Shaping a nanobody against a DUF4248 protein from Larkinella terrae

A helical leucine, met by the starting nanobody's CDR1, CDR3 and framework alike, is the most distinctive residue of the site. It belongs to the target, a DUF4248 domain-containing protein from Larkinella terrae, of which the sequence below may represent one domain.

Target: MVTTMKKQGPGFRKKVNLFEYDPNRIAFETAYKSFGRSHRQIARQEFCKIHGIQEHTFRAKLCGVQKTYEREAQWMQLFDPYTQAMA

Starting nanobody: QVQLQESGGGLVQAGESLRLSCAASGGTLSDYSMGWFRQAPGKEREFVASIFESGFTRYAMDFVKGRFTISRDNSKNTLYLQMNSLKPEDTAVYYCAAEGSSRPGDSGGFEIYWGQGTQVTVSS

In silico complex, binder last:
Amino acid sequence: MVTTMKKQGPGFRKKVNLFEYDPNRIAFETAYKSFGRSHRQIARQEFCKIHGIQEHTFRAKLCGVQKTYEREAQWMQLFDPYTQAMA
Amino acid sequence: QVQLQESGGGLVQAGESLRLSCAASGGTLSDYSMGWFRQAPGKEREFVASIFESGFTRYAMDFVKGRFTISRDNSKNTLYLQMNSLKPEDTAVYYCAAEGSSRPGDSGGFEIYWGQGTQVTVSS
Repeated sequence: MVTTMKKQGPGFRKKVNLFEYDPNRIAFETAYKSFGRSHRQIARQEFCKIHGIQEHTFRAKLCGVQKTYEREAQWMQLFDPYTQAMA
Repeated sequence: QVQLQESGGGLVQAGESLRLSCAASGGTLSDYSMGWFRQAPGKEREFVASIFESGFTRYAMDFVKGRFTISRDNSKNTLYLQMNSLKPEDTAVYYCAAEGSSRPGDSGGFEIYWGQGTQVTVSS
């Protein structure tokens, strides 16, 4: 709610994704999107479970609104969503 | 806990090949998703390749694809990285990594197990 704010002239900033170009975010997103659609869902659910976060936080990391840490990117680069046949 | 030890690094000239090995002990390598990372001086550790239990492989960006091949020999409990047509920009410490959160009945926690690293130096 921004009842007193006005759009400023040239240079007014839209919402900024602070970590959009962060190498860890890019590595995280690249690894995640290398999976097929159903396997992305598995990877997302497991990531959220292990790190104790909600899916909206996961999406915020993916787009760079929240920071993705090096270990999180490494985890996604290593995670195998295709091992369900072992169960 | 699984323990990882890399070997096979060294000094080579551009265009030559090396094969890195990562021997696993204290655990069965096939129970883990395995990968290679590298870290050049002054840079962050970067992903190179991974191999899944199924044998499916992933490689970082197309610039290493076609030159590097990740493989595994379960009978020797050993992971390999074959590096061909080496370039000076491949100079780095190479690390073996294992991640087990995908295993049935083992949530693995949040840990990635790392080897000590092996130095690869490629001179022009």

All structures and outcomes here come from computation, not from measurements of binding. Numbering is sequential along each chain and follows no antibody scheme. Each variant carries one substitution in the nanobody and is compared with the incumbent, the best design so far.

(1) The substitution p.Gly35Asn alters a CDR1 glycine that only grazes target Leu78. The variant is predicted to bind far worse and is discarded. No reliable pose emerges, perhaps because there is no room for a side chain so close to the leucine.

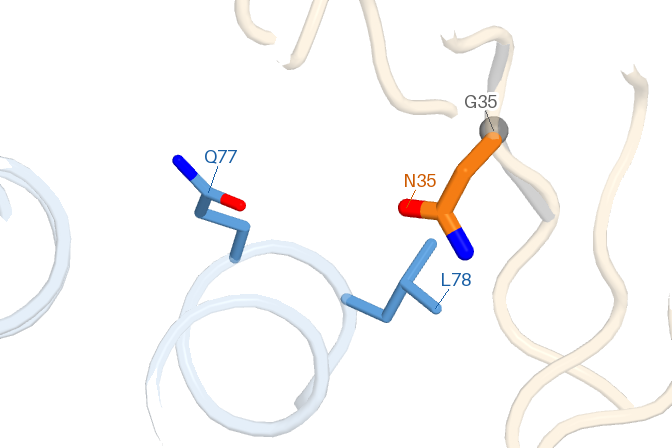
The p.Gly35Asn substitution is shown near target Gln77 and Leu78, with old side chains gray, new ones orange and target residues blue in all close-ups. Dashes in these pictures mark polar contacts in a single prediction; the text follows the consensus of the predictions, so the two can differ.

(2) In CDR3, p.Phe110Tyr adds a hydroxyl to a ring resting on target Ile50. This variant ranks better and becomes the incumbent. The tyrosine keeps Ile50, packs against target Trp75 and Phe79, and hydrogen-bonds to Glu46 and Gln84, while binder Glu99 gains a bond to the Phe79 backbone. A polar group probably suits this partly polar surface.

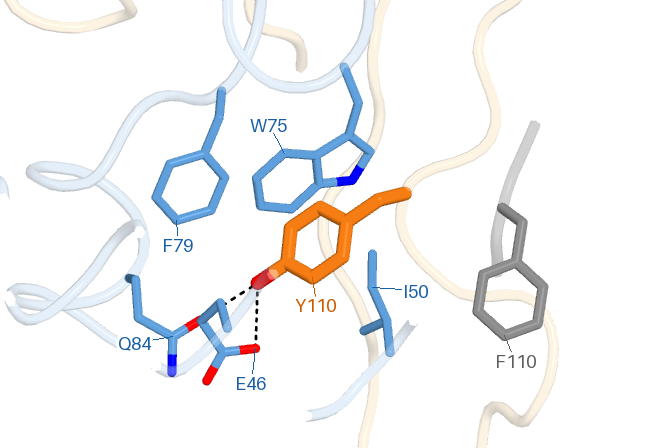
The p.Phe110Tyr substitution appears with target Glu46, Ile50, Trp75, Phe79 and Gln84.

(3) Next, p.Ile112Pro replaces a CDR3 residue packed against target Gln74 and Leu78. Predicted binding is far worse, so isoleucine stays. The complex cannot be modelled with confidence; proline may both remove hydrophobic cover and distort the loop's backbone.

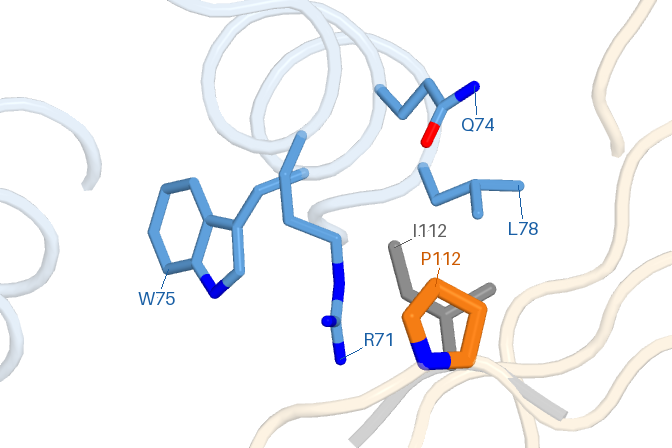
Target Gln74, Trp75 and Leu78 are drawn around p.Ile112Pro.

(4) With p.Arg58Val, CDR2 gives up an arginine that hydrogen-bonds to target Ser34 and the backbone of Ala31, Met76 and Gln77, and packs on Phe35 and Gln77. The variant ranks far worse and is dropped. Its placement is uncertain, plausibly because valine has neither arginine's reach nor its side-chain donors for backbone carbonyls.

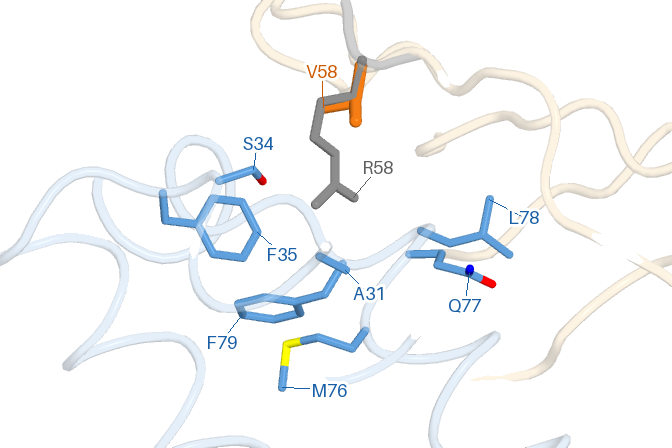
The p.Arg58Val substitution is shown with target Ala31, Ser34, Phe35, Met76 and Gln77.

(5) The substitution p.Arg58Ile puts a somewhat larger hydrophobe in place of the same hydrogen-bonding arginine. It too is predicted to bind far worse, and arginine remains. Again no dependable pose is found, suggesting that extra carbon cannot replace the polar network.

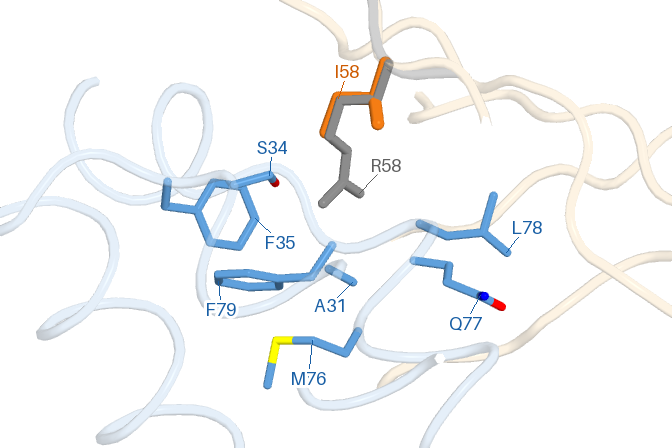
Target Ala31, Ser34, Phe35, Met76 and Gln77 surround p.Arg58Ile.

(6) In CDR1, p.Ser33Tyr enlarges a serine that hydrogen-bonds to the backbone of target Leu78. The result ranks far below the incumbent and is set aside. It has no convincing docked structure. Tyrosine carries its hydroxyl much farther out, so it probably loses the bond and crowds the target's main chain.

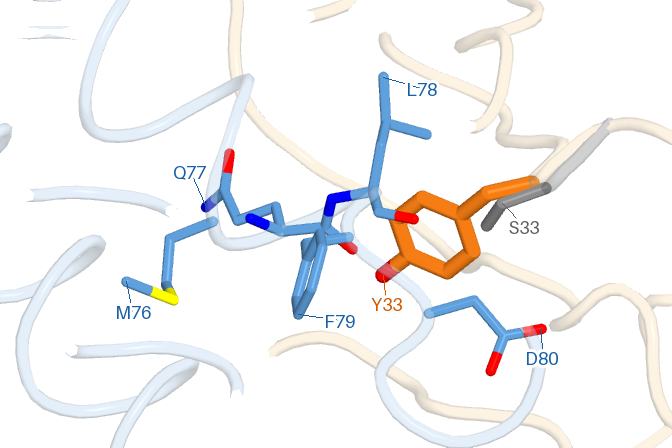
The p.Ser33Tyr substitution appears beside target Gln77, Leu78, Phe79 and Asp80.

(7) The substitution p.Glu99Leu removes a CDR3 carboxylate from a residue that lies against target Trp75 and Leu78 and bonds to the Phe79 backbone. Binding is predicted to improve, making this the new incumbent. Leucine forgoes the hydrogen bond but packs on Trp75, Leu78 and Phe79. This hydrophobic patch likely prefers a nonpolar partner to a charge that is costly to strip of water.

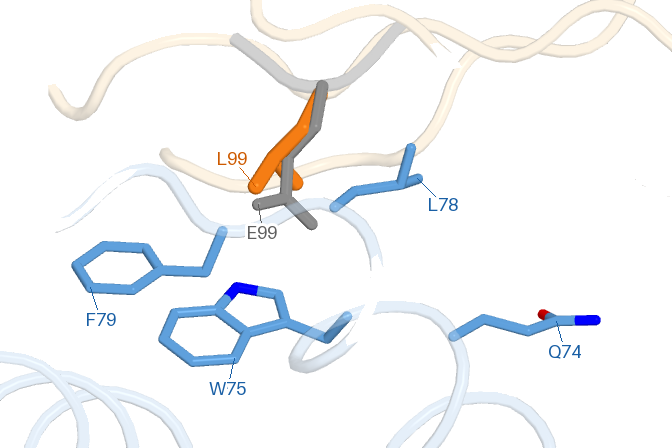
Target Trp75, Leu78 and Phe79 are drawn with p.Glu99Leu.

(8) Farther along CDR3, p.Ser102Pro changes a residue with no persistent target contact. The ranking is about the same, and serine is retained. Proline merely brushes target Glu46, and binder Leu99 loses its packing on Trp75 without evident cost. The position appears peripheral.

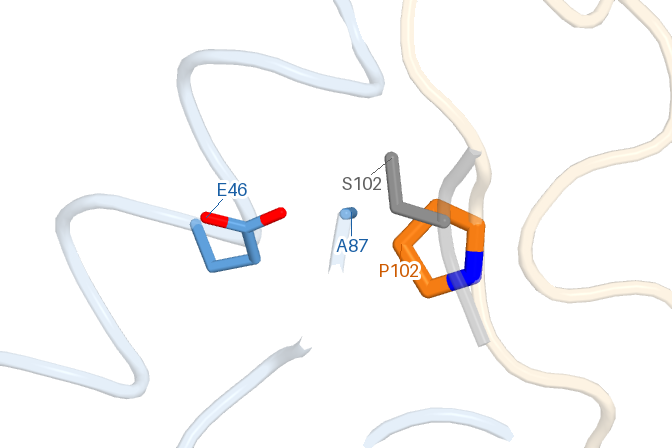
The p.Ser102Pro substitution is shown with target Glu46 and Ala87.

(9) In CDR2, p.Ser54Asn lengthens a residue in marginal contact with target Asp80. Predicted binding is essentially unchanged, as is the incumbent. Asparagine settles against target Tyr82, a contact apparently too modest to matter.

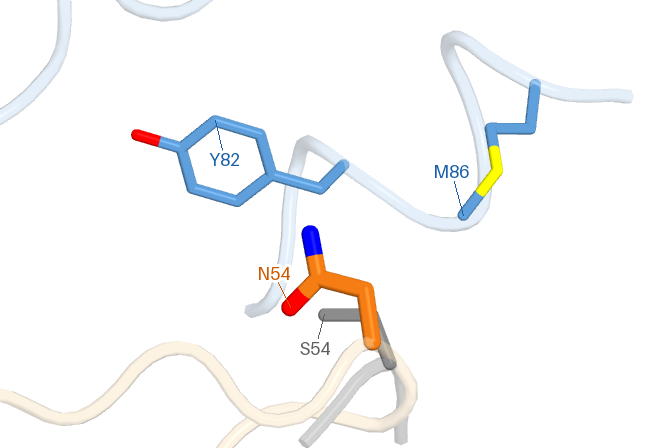
Target Tyr82 and Met86 accompany p.Ser54Asn.

(10) The substitution p.Glu53Gly strips a CDR2 residue that packs on and hydrogen-bonds to target Thr83, and whose backbone bonds to Asp80. The variant ranks level with the incumbent and is not adopted. Glycine loses Thr83 but keeps the backbone bond, suggesting that the glutamate side chain contributes little overall.

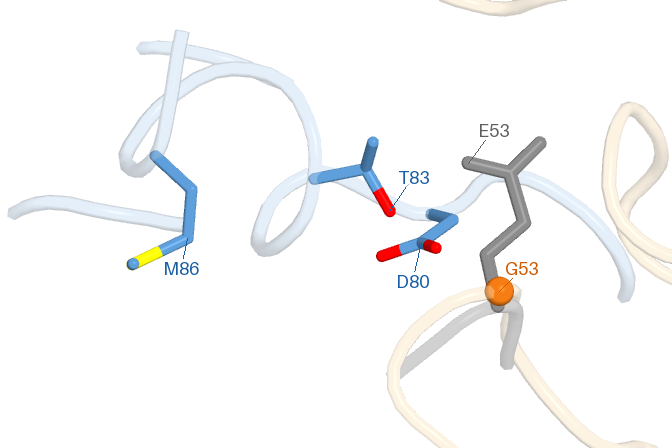
The p.Glu53Gly substitution appears with target Asp80 and Thr83.

(11) With p.Tyr110Asn, a small amide replaces the ring that now packs on target Ile50, Trp75 and Phe79 and bonds to Glu46. The prediction hardly moves, and tyrosine stays. Asparagine retains Ile50 and hydrogen-bonds through its backbone to target Arg71. In this background, neither the ring nor the Glu46 bond seems essential.

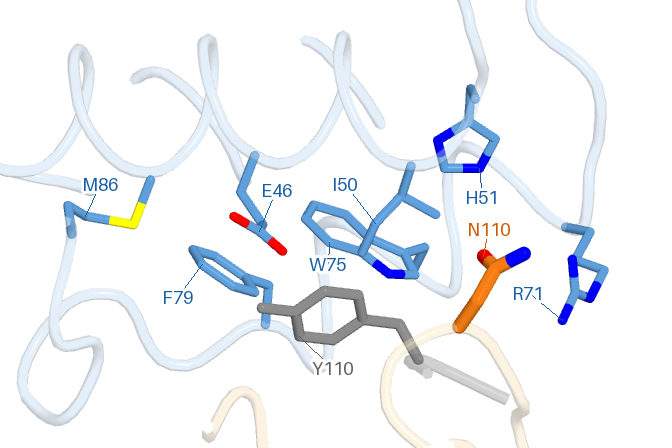
Target Glu46, Ile50, Arg71, Trp75 and Phe79 are drawn around p.Tyr110Asn.

(12) The substitution p.Phe52Val shrinks a CDR2 residue that contacts target Phe35 and the stretch from Phe79 to Tyr82. This variant is predicted to bind worse and is rejected. Valine packs only on Asp80. Binder Ser54 gains hydrogen bonds to Asp80, and Arg58 gains one to the Phe79 backbone, but Arg58 loses Ala31 and Ser34, and binder Glu53 no longer packs on Thr83. With valine in place, the rearrangement seemingly costs more than it returns.

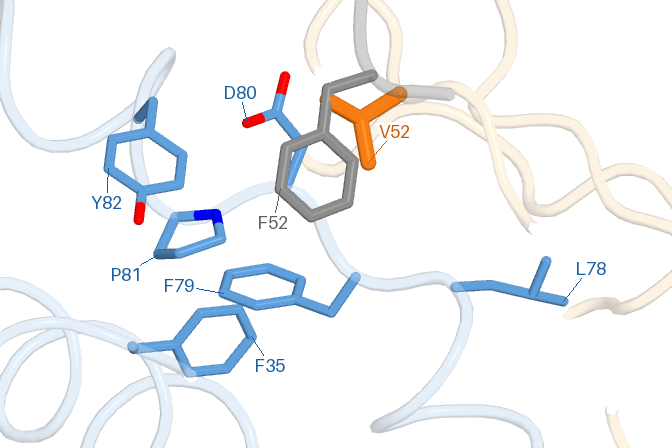
The p.Phe52Val substitution is shown with target Phe35, Phe79, Asp80, Pro81 and Tyr82.

(13) Back in CDR1, p.Gly35Met places a flexible, nonpolar chain where glycine skims target Leu78. It ranks far worse, and glycine is kept. As with asparagine, no trustworthy pose results, which points to lack of space more than to polarity.

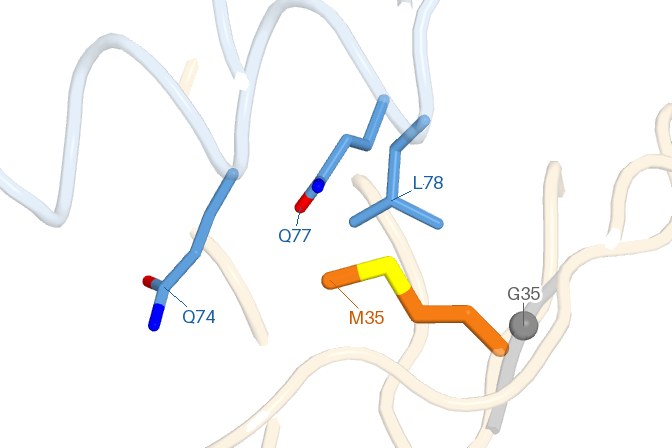
Target Gln74, Gln77 and Leu78 appear with p.Gly35Met.

(14) The substitution p.Tyr110His exchanges the tyrosine contacting target Glu46, Ile50, Trp75 and Phe79 for a smaller polar ring. The two designs rank about equally, so the incumbent stands. Histidine packs on Ile50 and bonds to target Arg71 through both backbone and side chain, while the backbone of binder Gly109 bonds to Trp75. Different polar residues appear able to find alternative partners here.

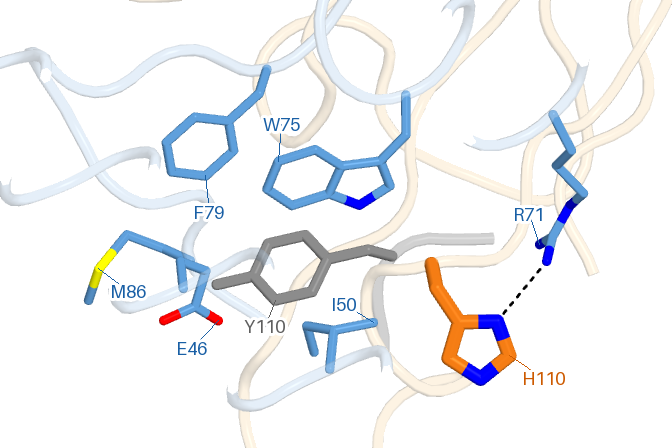
The p.Tyr110His substitution is drawn with target Glu46, Ile50, Arg71, Trp75 and Phe79.

(15) With p.Phe52Gly, the side chain lying against target Phe35 and Phe79 through Tyr82 disappears altogether. The variant is predicted to bind better and takes over as incumbent. Glycine scarcely reaches Asp80, but binder Ser54 now bonds to that aspartate through backbone and side chain and packs on Tyr82. Binder Arg58 loses its bond to Ala31, Ala97 its packing on Leu78, and Tyr110 its bond to Glu46. Valine also allowed the Ser54 bonds, so they alone cannot explain the gain. Glycine may let CDR2 settle in a way that branched valine obstructs, though the contacts do not establish this.

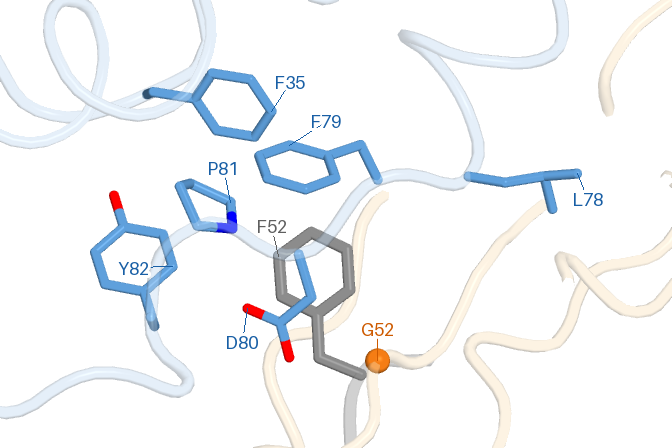
Target Phe35, Phe79, Asp80, Pro81 and Tyr82 surround p.Phe52Gly.

(16) The substitution p.Ser102Arg brings positive charge to a CDR3 position still without a lasting target contact. Predicted binding stays much the same, and the variant is not carried forward. Arginine finds no stable partner either, consistent with a position outside the working interface.

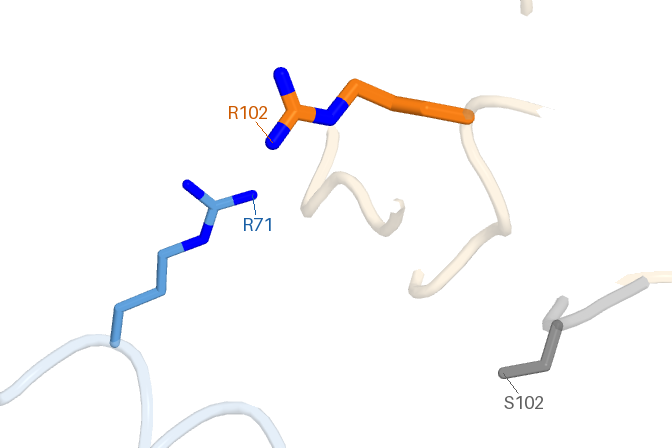
The p.Ser102Arg substitution is shown with target Arg71.

(17) In CDR2, p.Phe56Asp puts an acid in place of a ring packed on target Phe35 and Tyr82. The ranking shows no real change, so phenylalanine remains. Aspartate keeps Tyr82 but sits near the like-charged Asp80, while binder Glu53 moves away from that charge. Binder Gly109 gains a backbone bond to Trp75, whereas Arg58 loses its bond to Ser34 and Tyr110 loses one to His51. These shifts may roughly cancel.

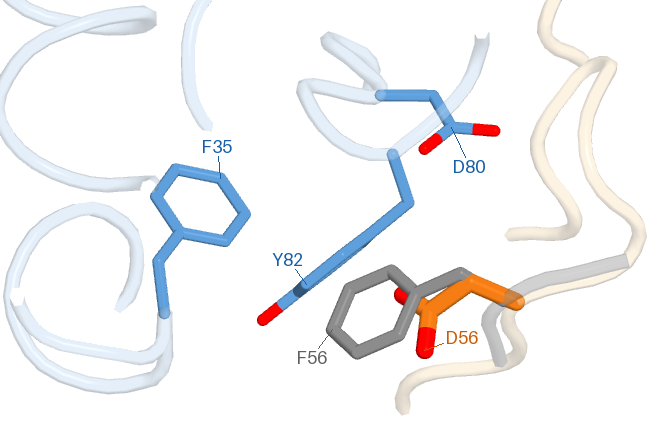
Target Phe35, Asp80 and Tyr82 are drawn with p.Phe56Asp.

(18) The substitution p.Glu53Pro replaces a glutamate that packs on target Thr83 and bonds through its backbone to Asp80, whose negative charge lies near its own. The variant ranks about the same and is not kept. Proline packs on Asp80 and Thr83, binder Ser33 gains packing on Leu78, and Tyr110 gains a bond to Arg71. Relief of repulsion and the added contacts may offset the lost backbone bond.

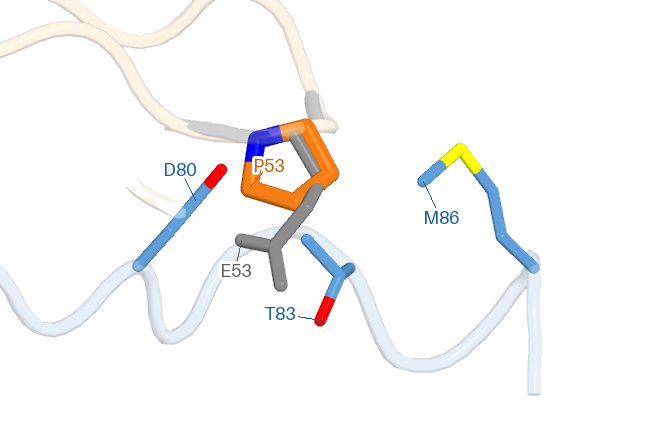
The p.Glu53Pro substitution appears beside target Asp80 and Thr83.

The best design overall is variant 15, which combines p.Phe110Tyr, p.Glu99Leu and p.Phe52Gly. It ranks far better than the starting nanobody, and its interface is predicted with confidence.

Final nanobody: QVQLQESGGGLVQAGESLRLSCAASGGTLSDYSMGWFRQAPGKEREFVASIGESGFTRYAMDFVKGRFTISRDNSKNTLYLQMNSLKPEDTAVYYCAALGSSRPGDSGGYEIYWGQGTQVTVSS

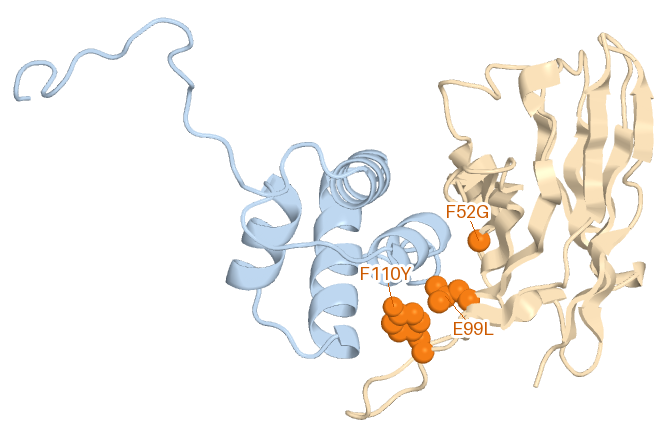
The whole final complex is shown with the target pale blue, the binder pale orange and the side chains that differ from the start as orange spheres.

The predictions favor a binder that covers the target's helical Gln74, Trp75, Gln77 and Leu78, and the adjoining Phe79, with nonpolar side chains. Leucine at binder position 99 and isoleucine at 112 serve this purpose, alongside framework Phe37, Phe47 and Trp114, which were never varied. Polar anchors border this patch: Arg58 reaches target Ser34 and the backbone of Met76 and Gln77, while Ser33 and the untested Ser50 bond to the backbone of Leu78 and Gln77, respectively. Position 110 favors a residue that can hydrogen-bond while touching target Ile50, with tyrosine, histidine and asparagine ranking alike. Glycine is preferred at 52, accompanied by Ser54 bonding to target Asp80, whereas positions 53, 54, 56 and 102 tolerate the substitutions tried.

The same predictions argue against adding a side chain at binder position 35, a bulky ring at 33, branched hydrophobes at 58, valine at 52, proline at 112, or an acid at 99 facing the target's hydrophobic patch.